Substitutions in a nanobody modelled against a bacterial cupin domain-containing protein

An aspartate in a loop of the target, a bacterial cupin domain-containing protein, met side chains from both CDR1 and CDR3 of the starting nanobody. Around it lay a lysine, further aspartates and a nonpolar patch of valines and proline. All structures and binding outcomes described here came from prediction, and none was measured.

Target sequence: MQGILFTRAKAEQKRVEQEWGSLTWLASKELTKSDDITVGLVVIKKGQSNPRHIHGNCSEVIHLQKGRLKHFVDKDFVFMEPGDTLVVPTGVDHYALNIGDEDAVMIVAYPSGQRHFQAVP

Starting nanobody: QVQLQESGGGLVQAGGSLRLSCTVSGRISSNSTMGWFRQAAGKGREFVAAMSWDGSSKYHTDSVKGRFTISKDSAKNTMYLQMNSLKPEDTAVYYCAHRYFPRGSGVVEIRFNWGQGTQVTVSS

The predicted pose of the binder on its target:
């Protein structure tokens, strides 16, 4: 395996804008030849939520850098402050509501180079 | 605590059907979720389907939608996975799972109880 630098400038050029925020991928099989890991930066705008979803092939680690979230997981929820880390197991539905007064910024990591994403009702 | 036992696996030709059963011993709260996962040789365990025990939600992974159906019989304390139109790529060990939140100070954590698994092999 060889190393690769994937720059902030390159990542930002590929930012995926959403009505509720944005996703910026930082590492993956496609972007960095990282077969075993995906890393992203997720922004959720004030008052918005991302869609309820699952990842059927991997778990997810969510580290909140900025903002405040109510993070729904299965039939329950937790509140997240900056510095908190949430782990969501494979196949567990989840989504986050930004309950703060600024954009929420989180780093997400998956132990798969090609995480599966599926919205659920 | 909840204990889970799968049954109903076996060898089947492509296009065939099987019904897996998961018999549950112990109490299942109405707000917990039961599900099916599978693990093919050399791969990680992947999600197949889940349903809340109160029946308020259920969902299936995209690759099995329209072919597999999760259901339950509350009187028998049993969950099922009806698998139709089976394909060779469905070959795996299938696990029944119970998702729950243990009580603890300051942290909400999802835990799983797992069955021992039942082999499903789909031949071409």
């Amino acid at each position: 395996m060889q190393g690769i630098l994937f720059t902030r400038a390159k990542a930002e050029q590929k930012r995926v804008e959403q009505e509720w925020g944005s996703l910026t991928w930082l590492a993956s099989k496609e972007l960095t030849k990282s077969d075993d890991i995906t890393v992203g930066l997720v922004v959720i705008k004030k008052g918005q939520s991302n869609p309820r979803h699952i990842h059927g092939n991997c778990s997810e680690v969510i580290h909140l850098q900025k903002g405040r979230l109510k993070h729904f997981v299965d039939k329950d929820f937790v509140f997240m402050e900056p510095g908190d880390t949430l782990v969501v197991p494979t196949g567990v539905d989840h989504y986050a509501l930004n309950i703060g007064d600024e954009d929420a910024v989180m780093i997400v990591a998956y132990p798969s180079g090609q995480r599966h994403f599926q919205a659920v009702p | 605590q909840v204990q889970l036992q799968e049954s109903g696996g076996g060898l089947v030709q492509a296009g065939g059907s099987l019904r897996l059963s998961c018999t549950v011993s112990g109490r299942i709260s109405s707000n917990s979720t039961m599900g099916w996962f599978r693990q093919a040789a050399g791969k990680g365990r992947e999600f197949v389907a889940a349903m809340s025990w109160d029946g308020s939600s259920k969902y299936h992974t995209d690759s099995v939608k329209g072919r597999f159906t999760i259901s339950k019989d509350s009187a028998k304390n049993t969950m099922y996975l009806q698998m139709n139109s089976l394909k060779p790529e469905d070959t795996a060990v299938y696990y029944c799972a119970h998702r729950y939140f243990p009580r603890g100070s300051g942290v909400v954590e999802i835990r799983f109880n797992w069955g021992q698994g039942t082999q499903v092999t789909v031949s071409s």

Residues were numbered sequentially along each chain, without an antibody scheme. The target's loop aspartate, Asp74, was contacted by nanobody Thr33, Arg99 and Phe101. In the nanobody framework, Phe37 rested on target Thr90, Phe47 covered target Ile54, Gly56 and Gly91, and His60 and Asp62 hydrogen-bonded to target Gln118. Each trial was made from, and compared with, the best design so far, called the working design.

In trial 1, F101Q with I110L was predicted to diminish binding greatly. In CDR3, Phe101 had lain against target Asp74 and Asp76, and Ile110 against target Val73, Pro89 and Val92. The variant could not be placed reliably, and the effects of losing the ring and reshaping the aliphatic side chain could not be separated.

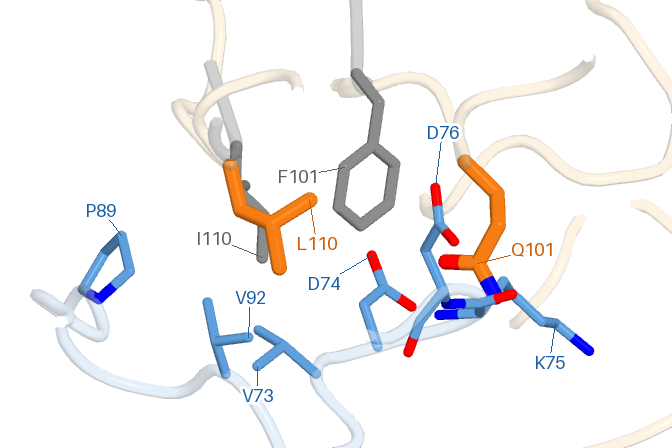
F101Q and I110L are overlaid on the earlier pose near target Val73, Asp74, Asp76 and Pro89, with old side chains gray, new ones orange and target residues blue. Throughout, dashed lines are the polar contacts of just the one model drawn; only those that persist from model to model count as bonds in the text.

Trial 2 combined R99K and F101W, and predicted binding fell sharply. Arg99 in CDR3 had formed salt bridges with target Asp74 and Asp93 and a hydrogen bond to the Gly91 backbone. No dependable pose emerged. Lysine may have lacked the reach of the guanidinium group, or tryptophan may have been too large for position 101.

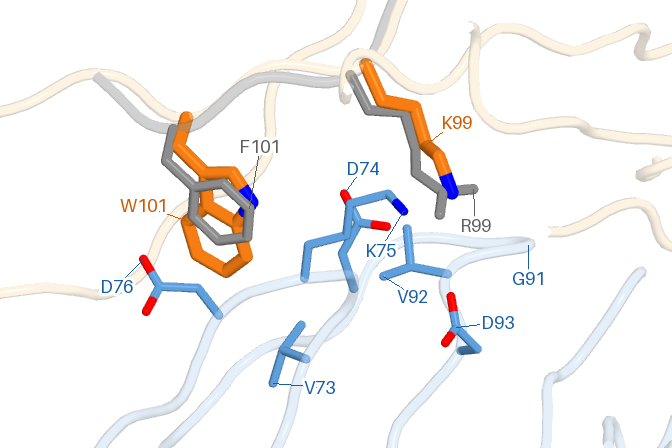
R99K and F101W are shown with target Asp74, Asp76, Gly91 and Asp93.

S56L and Y59F, in trial 3, were predicted to diminish binding severely. Both removed CDR2 hydroxyls: Ser56 had hydrogen-bonded to target Lys75, and Tyr59 to target Asp93 and the Gly91 backbone. Losing these bonds plausibly explained why the variant had no well-defined placement.

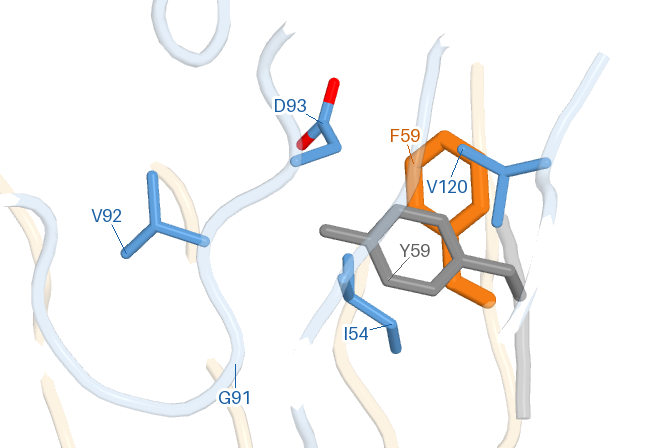
Y59F is shown with target Ile54, Gly91, Asp93 and Val120.

Trial 4, S52G with R99E, gave a large drop in predicted binding. Ser52 in CDR2 had only grazed target Lys75, whereas Arg99 had bridged target Asp74 and Asp93. A glutamate there would probably be repelled, although the pose was too uncertain to show this.

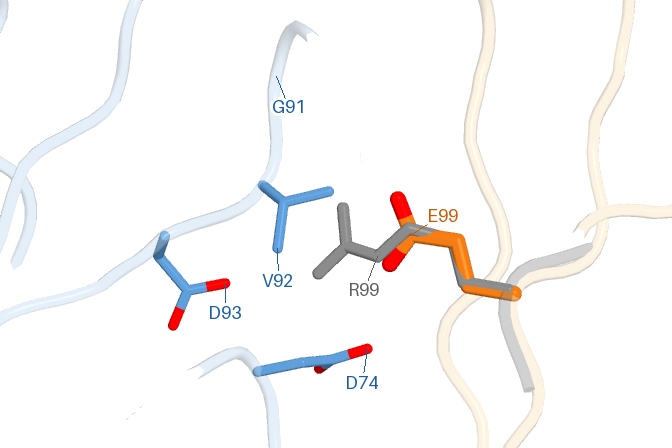
R99E is overlaid on the earlier pose beside target Asp74, Gly91, Val92 and Asp93.

Y59F and R99D together, in trial 5, greatly diminished predicted binding. The pair removed the hydrogen bonds that both side chains had made to the backbone of target Gly91 and introduced an acid where the target was already acidic. Either change could have accounted for the lack of a credible pose.

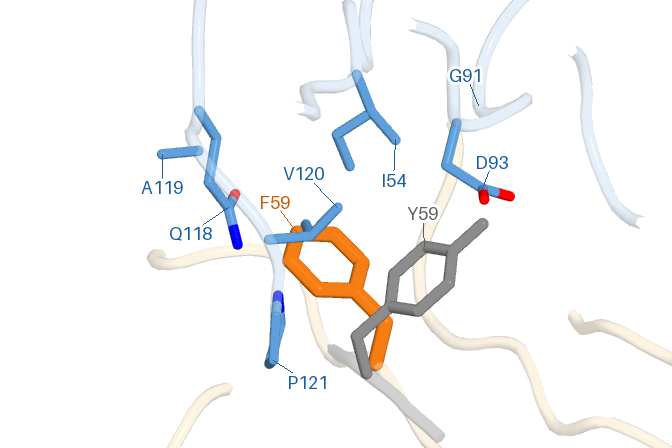
Y59F is overlaid on the earlier pose near target Ile54, Gly91, Asp93 and Val120.

In trial 6, D54Q with Y59N was predicted to diminish binding steeply. Nanobody Asp54, in CDR2, had scarcely reached target Lys75, while Tyr59 had lain across target Ile54, Asp93 and Val120. Asparagine was probably too short to cover that surface, but no reliable complex was available to check.

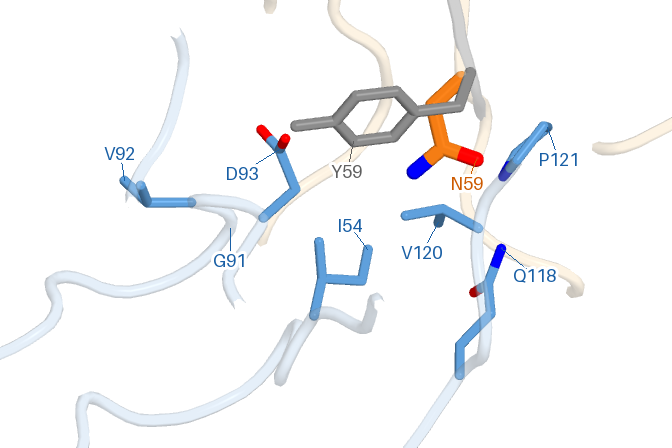
Y59N is superimposed on the earlier pose with target Ile54, Asp93, Gln118 and Val120.

Trial 7 paired N31Y with F112M, at a heavy cost to predicted binding. Asn31 in CDR1 had only brushed target Lys75, and Phe112 in CDR3 had rested on target Pro89. Aromatic rings pack well against proline, so methionine may have been a poor replacement, though the variant's contacts were unresolved.

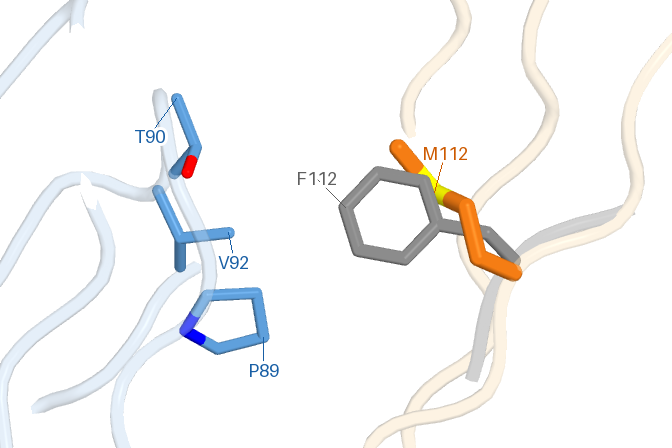
F112M is overlaid on the earlier pose near target Pro89, Thr90 and Val92.

For Y59F with F101Y, in trial 8, the prediction was much diminished binding. One substitution removed the hydroxyl that bonded to target Gly91 and Asp93, and the other added a hydroxyl near target Asp74 and Asp76. Y59F had now accompanied an uncertain pose with three different partners, which implicated it without isolating it.

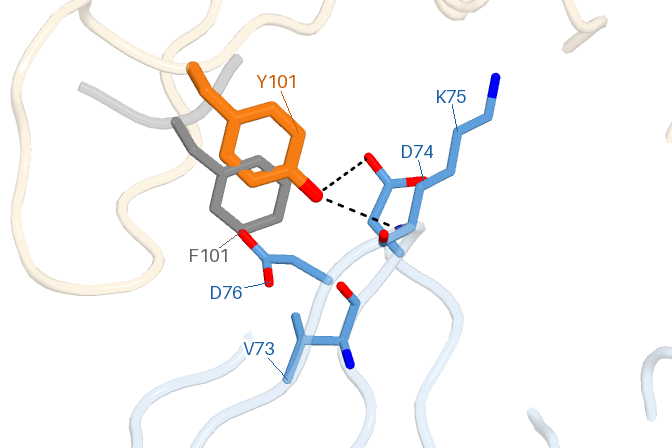
F101Y is shown with target Val73, Asp74, Lys75 and Asp76.

T33Y and Y59W, in trial 9, were predicted to diminish binding greatly. Thr33 in CDR1 had hydrogen-bonded to target Asp74, and Tyr59 to target Gly91 and Asp93. Bulkier side chains may have been unable to keep that geometry, and the variant found no convincing orientation.

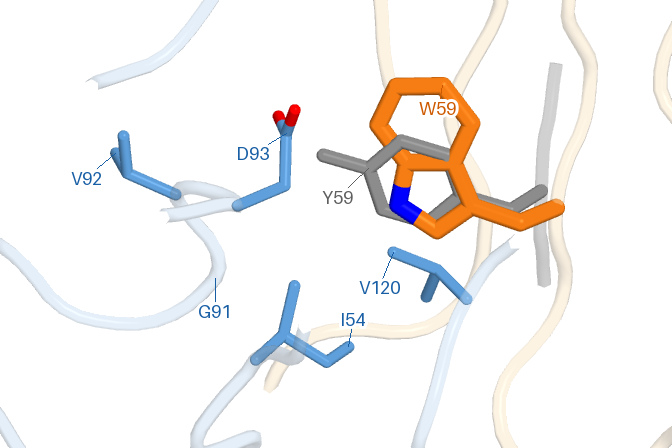
Y59W is shown among target Ile54, Gly91, Val92, Asp93 and Val120.

Trial 10 introduced S52W and F112Y, and expected binding dropped far below that of the working design. A large indole replaced the serine near target Lys75, and the ring that had met target Pro89 gained a hydroxyl. Without a trustworthy pose, the cause remained open. The starting nanobody was still the working design.

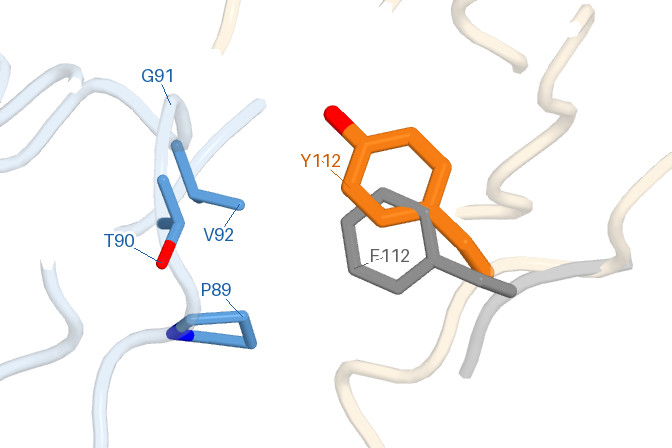
F112Y is superimposed on the earlier pose beside target Pro89, Thr90, Gly91 and Val92.

In trial 11, N31R with P102V was predicted to boost binding, and both substitutions were carried forward. Arg31, like the asparagine before it, only skimmed target Lys75, and neither proline nor valine at CDR3 position 102 made a steady contact. The neighbouring nanobody Arg103, however, gained a salt bridge with target Asp76 and a hydrogen bond to the Phe77 backbone. Removing the proline may have freed CDR3 to reach this strand, although a contribution from Arg31 could not be excluded.

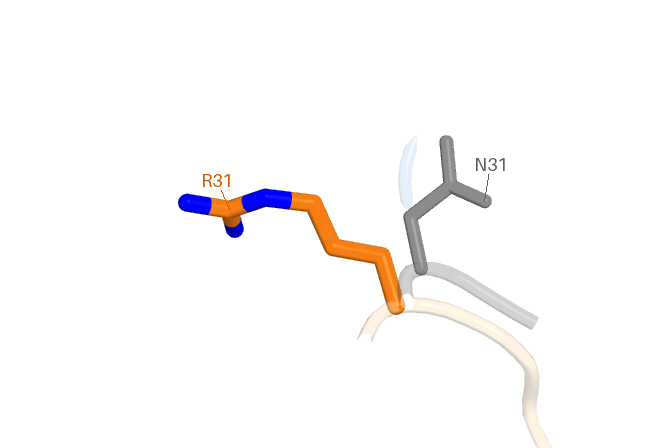
N31R is shown with no target residue close enough to be drawn.

F101K and R103K, in trial 12, strongly diminished predicted binding. Lys101 stayed against target Asp74 and Asp76 but lost the contact with target Val73 that Phe101 made in the working design. Lys103 kept none of the arginine's bonds. Elsewhere, nanobody Thr33 lost its hydrogen bond to target Asp74, and Tyr59 its packing against target Asp93. Positive charge alone seemed insufficient for this acidic stretch.

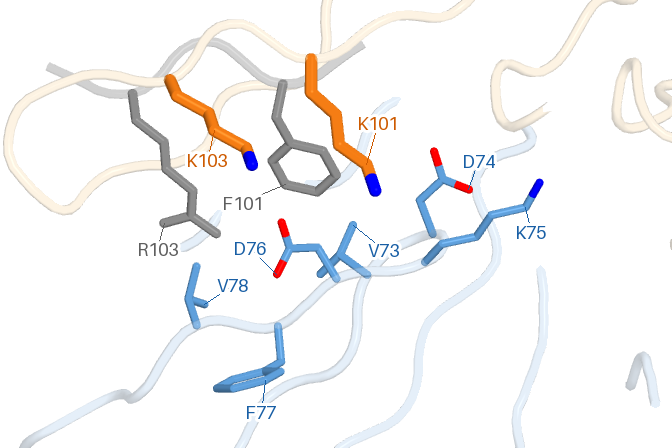
F101K and R103K are shown with target Val73, Asp74, Asp76 and Phe77.

Trial 13, R31E with S52D, was predicted to diminish binding by a wide margin. Nanobody Asp52 formed a salt bridge with target Lys75, and the backbones of nanobody Glu31 and Ser32 hydrogen-bonded to the same lysine, which the replaced residues had hardly reached. These added contacts did not explain the result. Repulsion from nearby target aspartates was one possibility.

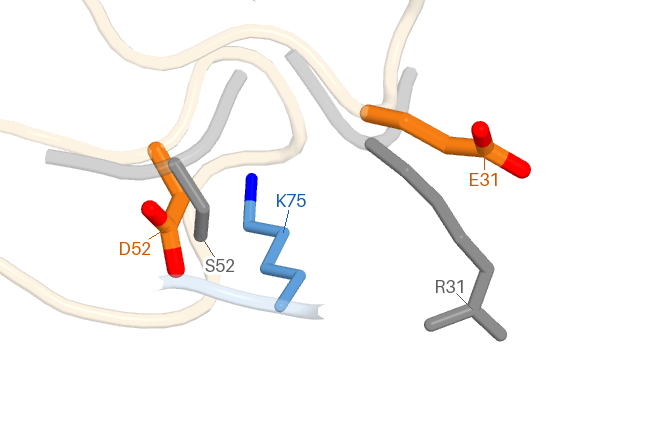
R31E and S52D are shown with target Lys75.

With R31D and I110L, in trial 14, predicted binding diminished. Asp31 settled against target Lys75, while Leu110 kept the contacts with target Pro89 and Val92 but exchanged Val73 for Asp74. An acid at position 31 had again accompanied a loss, suggesting an unfavorable charge, though neither substitution was tested alone.

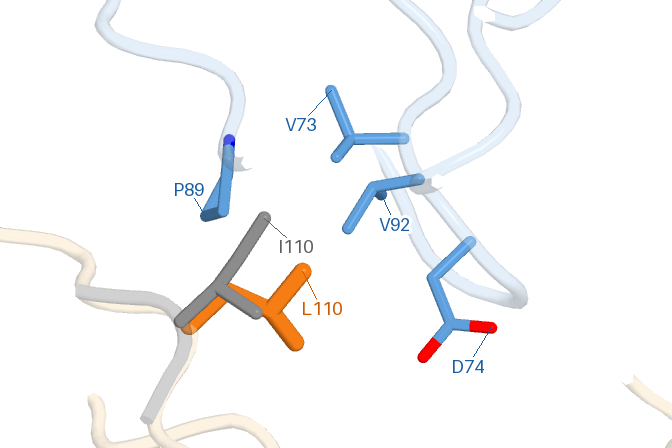
I110L is shown with target Val73, Asp74, Pro89 and Val92.

Trial 15 combined T33S and R99W, which boosted predicted binding and entered the working design. Ser33 preserved the threonine's hydrogen bond to target Asp74. Trp99 gave up the arginine's salt bridges and its bond to target Gly91, but hydrogen-bonded to Asp74 and still touched Val92. Nanobody Ser52 and Phe101 gained packing against target Lys75 and Val78, respectively, while Tyr59 lost its hydrogen bond to target Asp93. Position 99 thus appeared not to require a charge. A broad, flat hydrogen-bond donor, which arginine and tryptophan both offer, may have mattered more.

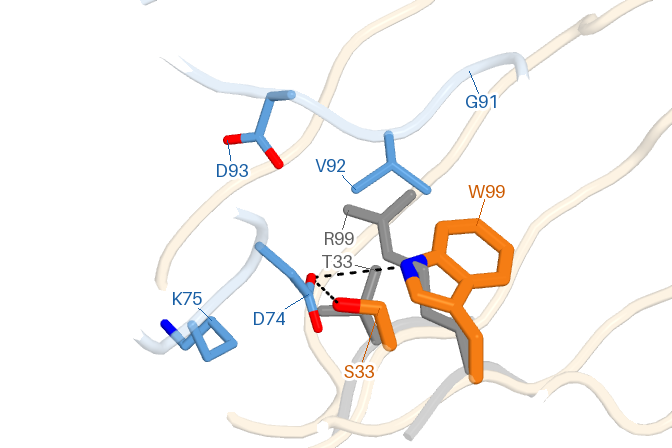
T33S and R99W are shown with target Asp74, Lys75, Val92 and Asp93.

D54N with Y59R, in trial 16, was predicted to diminish binding. In the working design, nanobody Asp54 formed a salt bridge with target Lys75, whereas Asn54 made no lasting contact, and nanobody Ser52 and Ser56 also released that lysine. Arg59 gained a salt bridge with target Asp93 but no longer reached target Val120. The new ion pair apparently did not repay these losses.

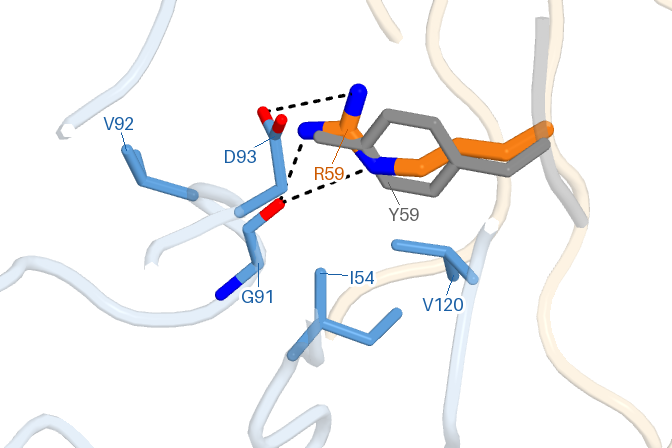
Y59R is shown with target Ile54, Gly91, Asp93 and Val120.

In trial 17, F101N and R103S brought a large fall in predicted binding. Asn101 hydrogen-bonded to target Asp76 but lost the ring's contact with Val78, and Ser103 held neither Asp76 nor Phe77 of the target. Nanobody Trp99 also lost its bond to target Asp74, and Ser52 its packing against target Lys75. The shorter side chains probably left CDR3 poorly anchored on the strand.

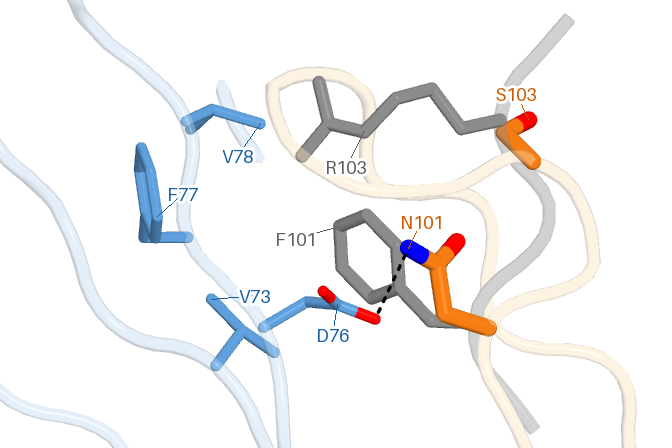
F101N and R103S are shown with target Val73, Asp76, Phe77 and Val78.

S52Y and I110L, in trial 18, were predicted to boost binding and were kept. Where Ser52 had touched only target Lys75, Tyr52 lay against Asp74, Lys75 and Asp93 and hydrogen-bonded to target Arg52, Asp93 and the Asp74 backbone. Leu110 retained target Pro89 and traded Val73 for Val92. The backbone of nanobody Ser30 took over from Ser56 in bonding to target Lys75, nanobody Ser57 gained a bond to target Arg52, and Trp99 lost contact with target Val92. The tyrosine's reach made it a plausible source of the gain, but its effect was not isolated.

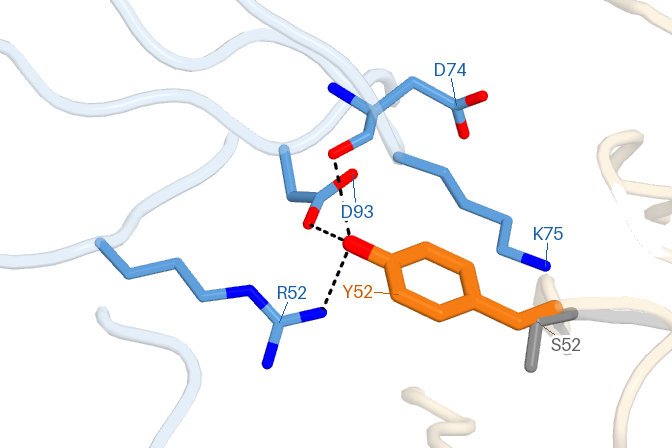
S52Y is shown with target Arg52, Asp74, Lys75 and Asp93.

The design from trial 18 was the best overall, carrying N31R, T33S, S52Y, R99W, P102V and I110L. Its interface was modelled with confidence, and the substitutions together were predicted to boost binding greatly over the starting nanobody.

Final nanobody: QVQLQESGGGLVQAGGSLRLSCTVSGRISSRSSMGWFRQAAGKGREFVAAMYWDGSSKYHTDSVKGRFTISKDSAKNTMYLQMNSLKPEDTAVYYCAHWYFVRGSGVVELRFNWGQGTQVTVSS

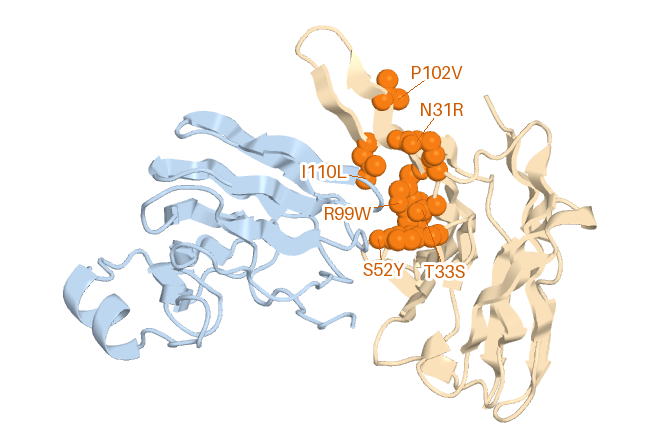
The final complex is shown with the target pale blue, the nanobody pale orange and the side chains that differ from the start as orange spheres.

Because substitutions always came in pairs, preferences at single positions were inferred. Around target Asp74 and Asp93, the predictions favored aromatic side chains that also donate hydrogen bonds, namely nanobody Tyr52, Tyr59 and Trp99, with a small hydroxyl residue at position 33. Along the target strand containing Asp76, they favored a phenyl ring at nanobody position 101 and arginine at 103, with valine in place of proline between them. Target Lys75 was suited by nanobody Asp54, and the nonpolar surface of target Val78, Pro89 and Val92 by nanobody Val108, leucine or isoleucine at 110, and Phe112. Framework residues Phe37, Phe47, His60 and Asp62 kept their contacts but were never varied. The predictions disfavored designs with acids at nanobody positions 31, 52 or 99, lysine in place of an interface arginine, or any of the tested replacements for Tyr59, Phe101, Arg103 and Phe112.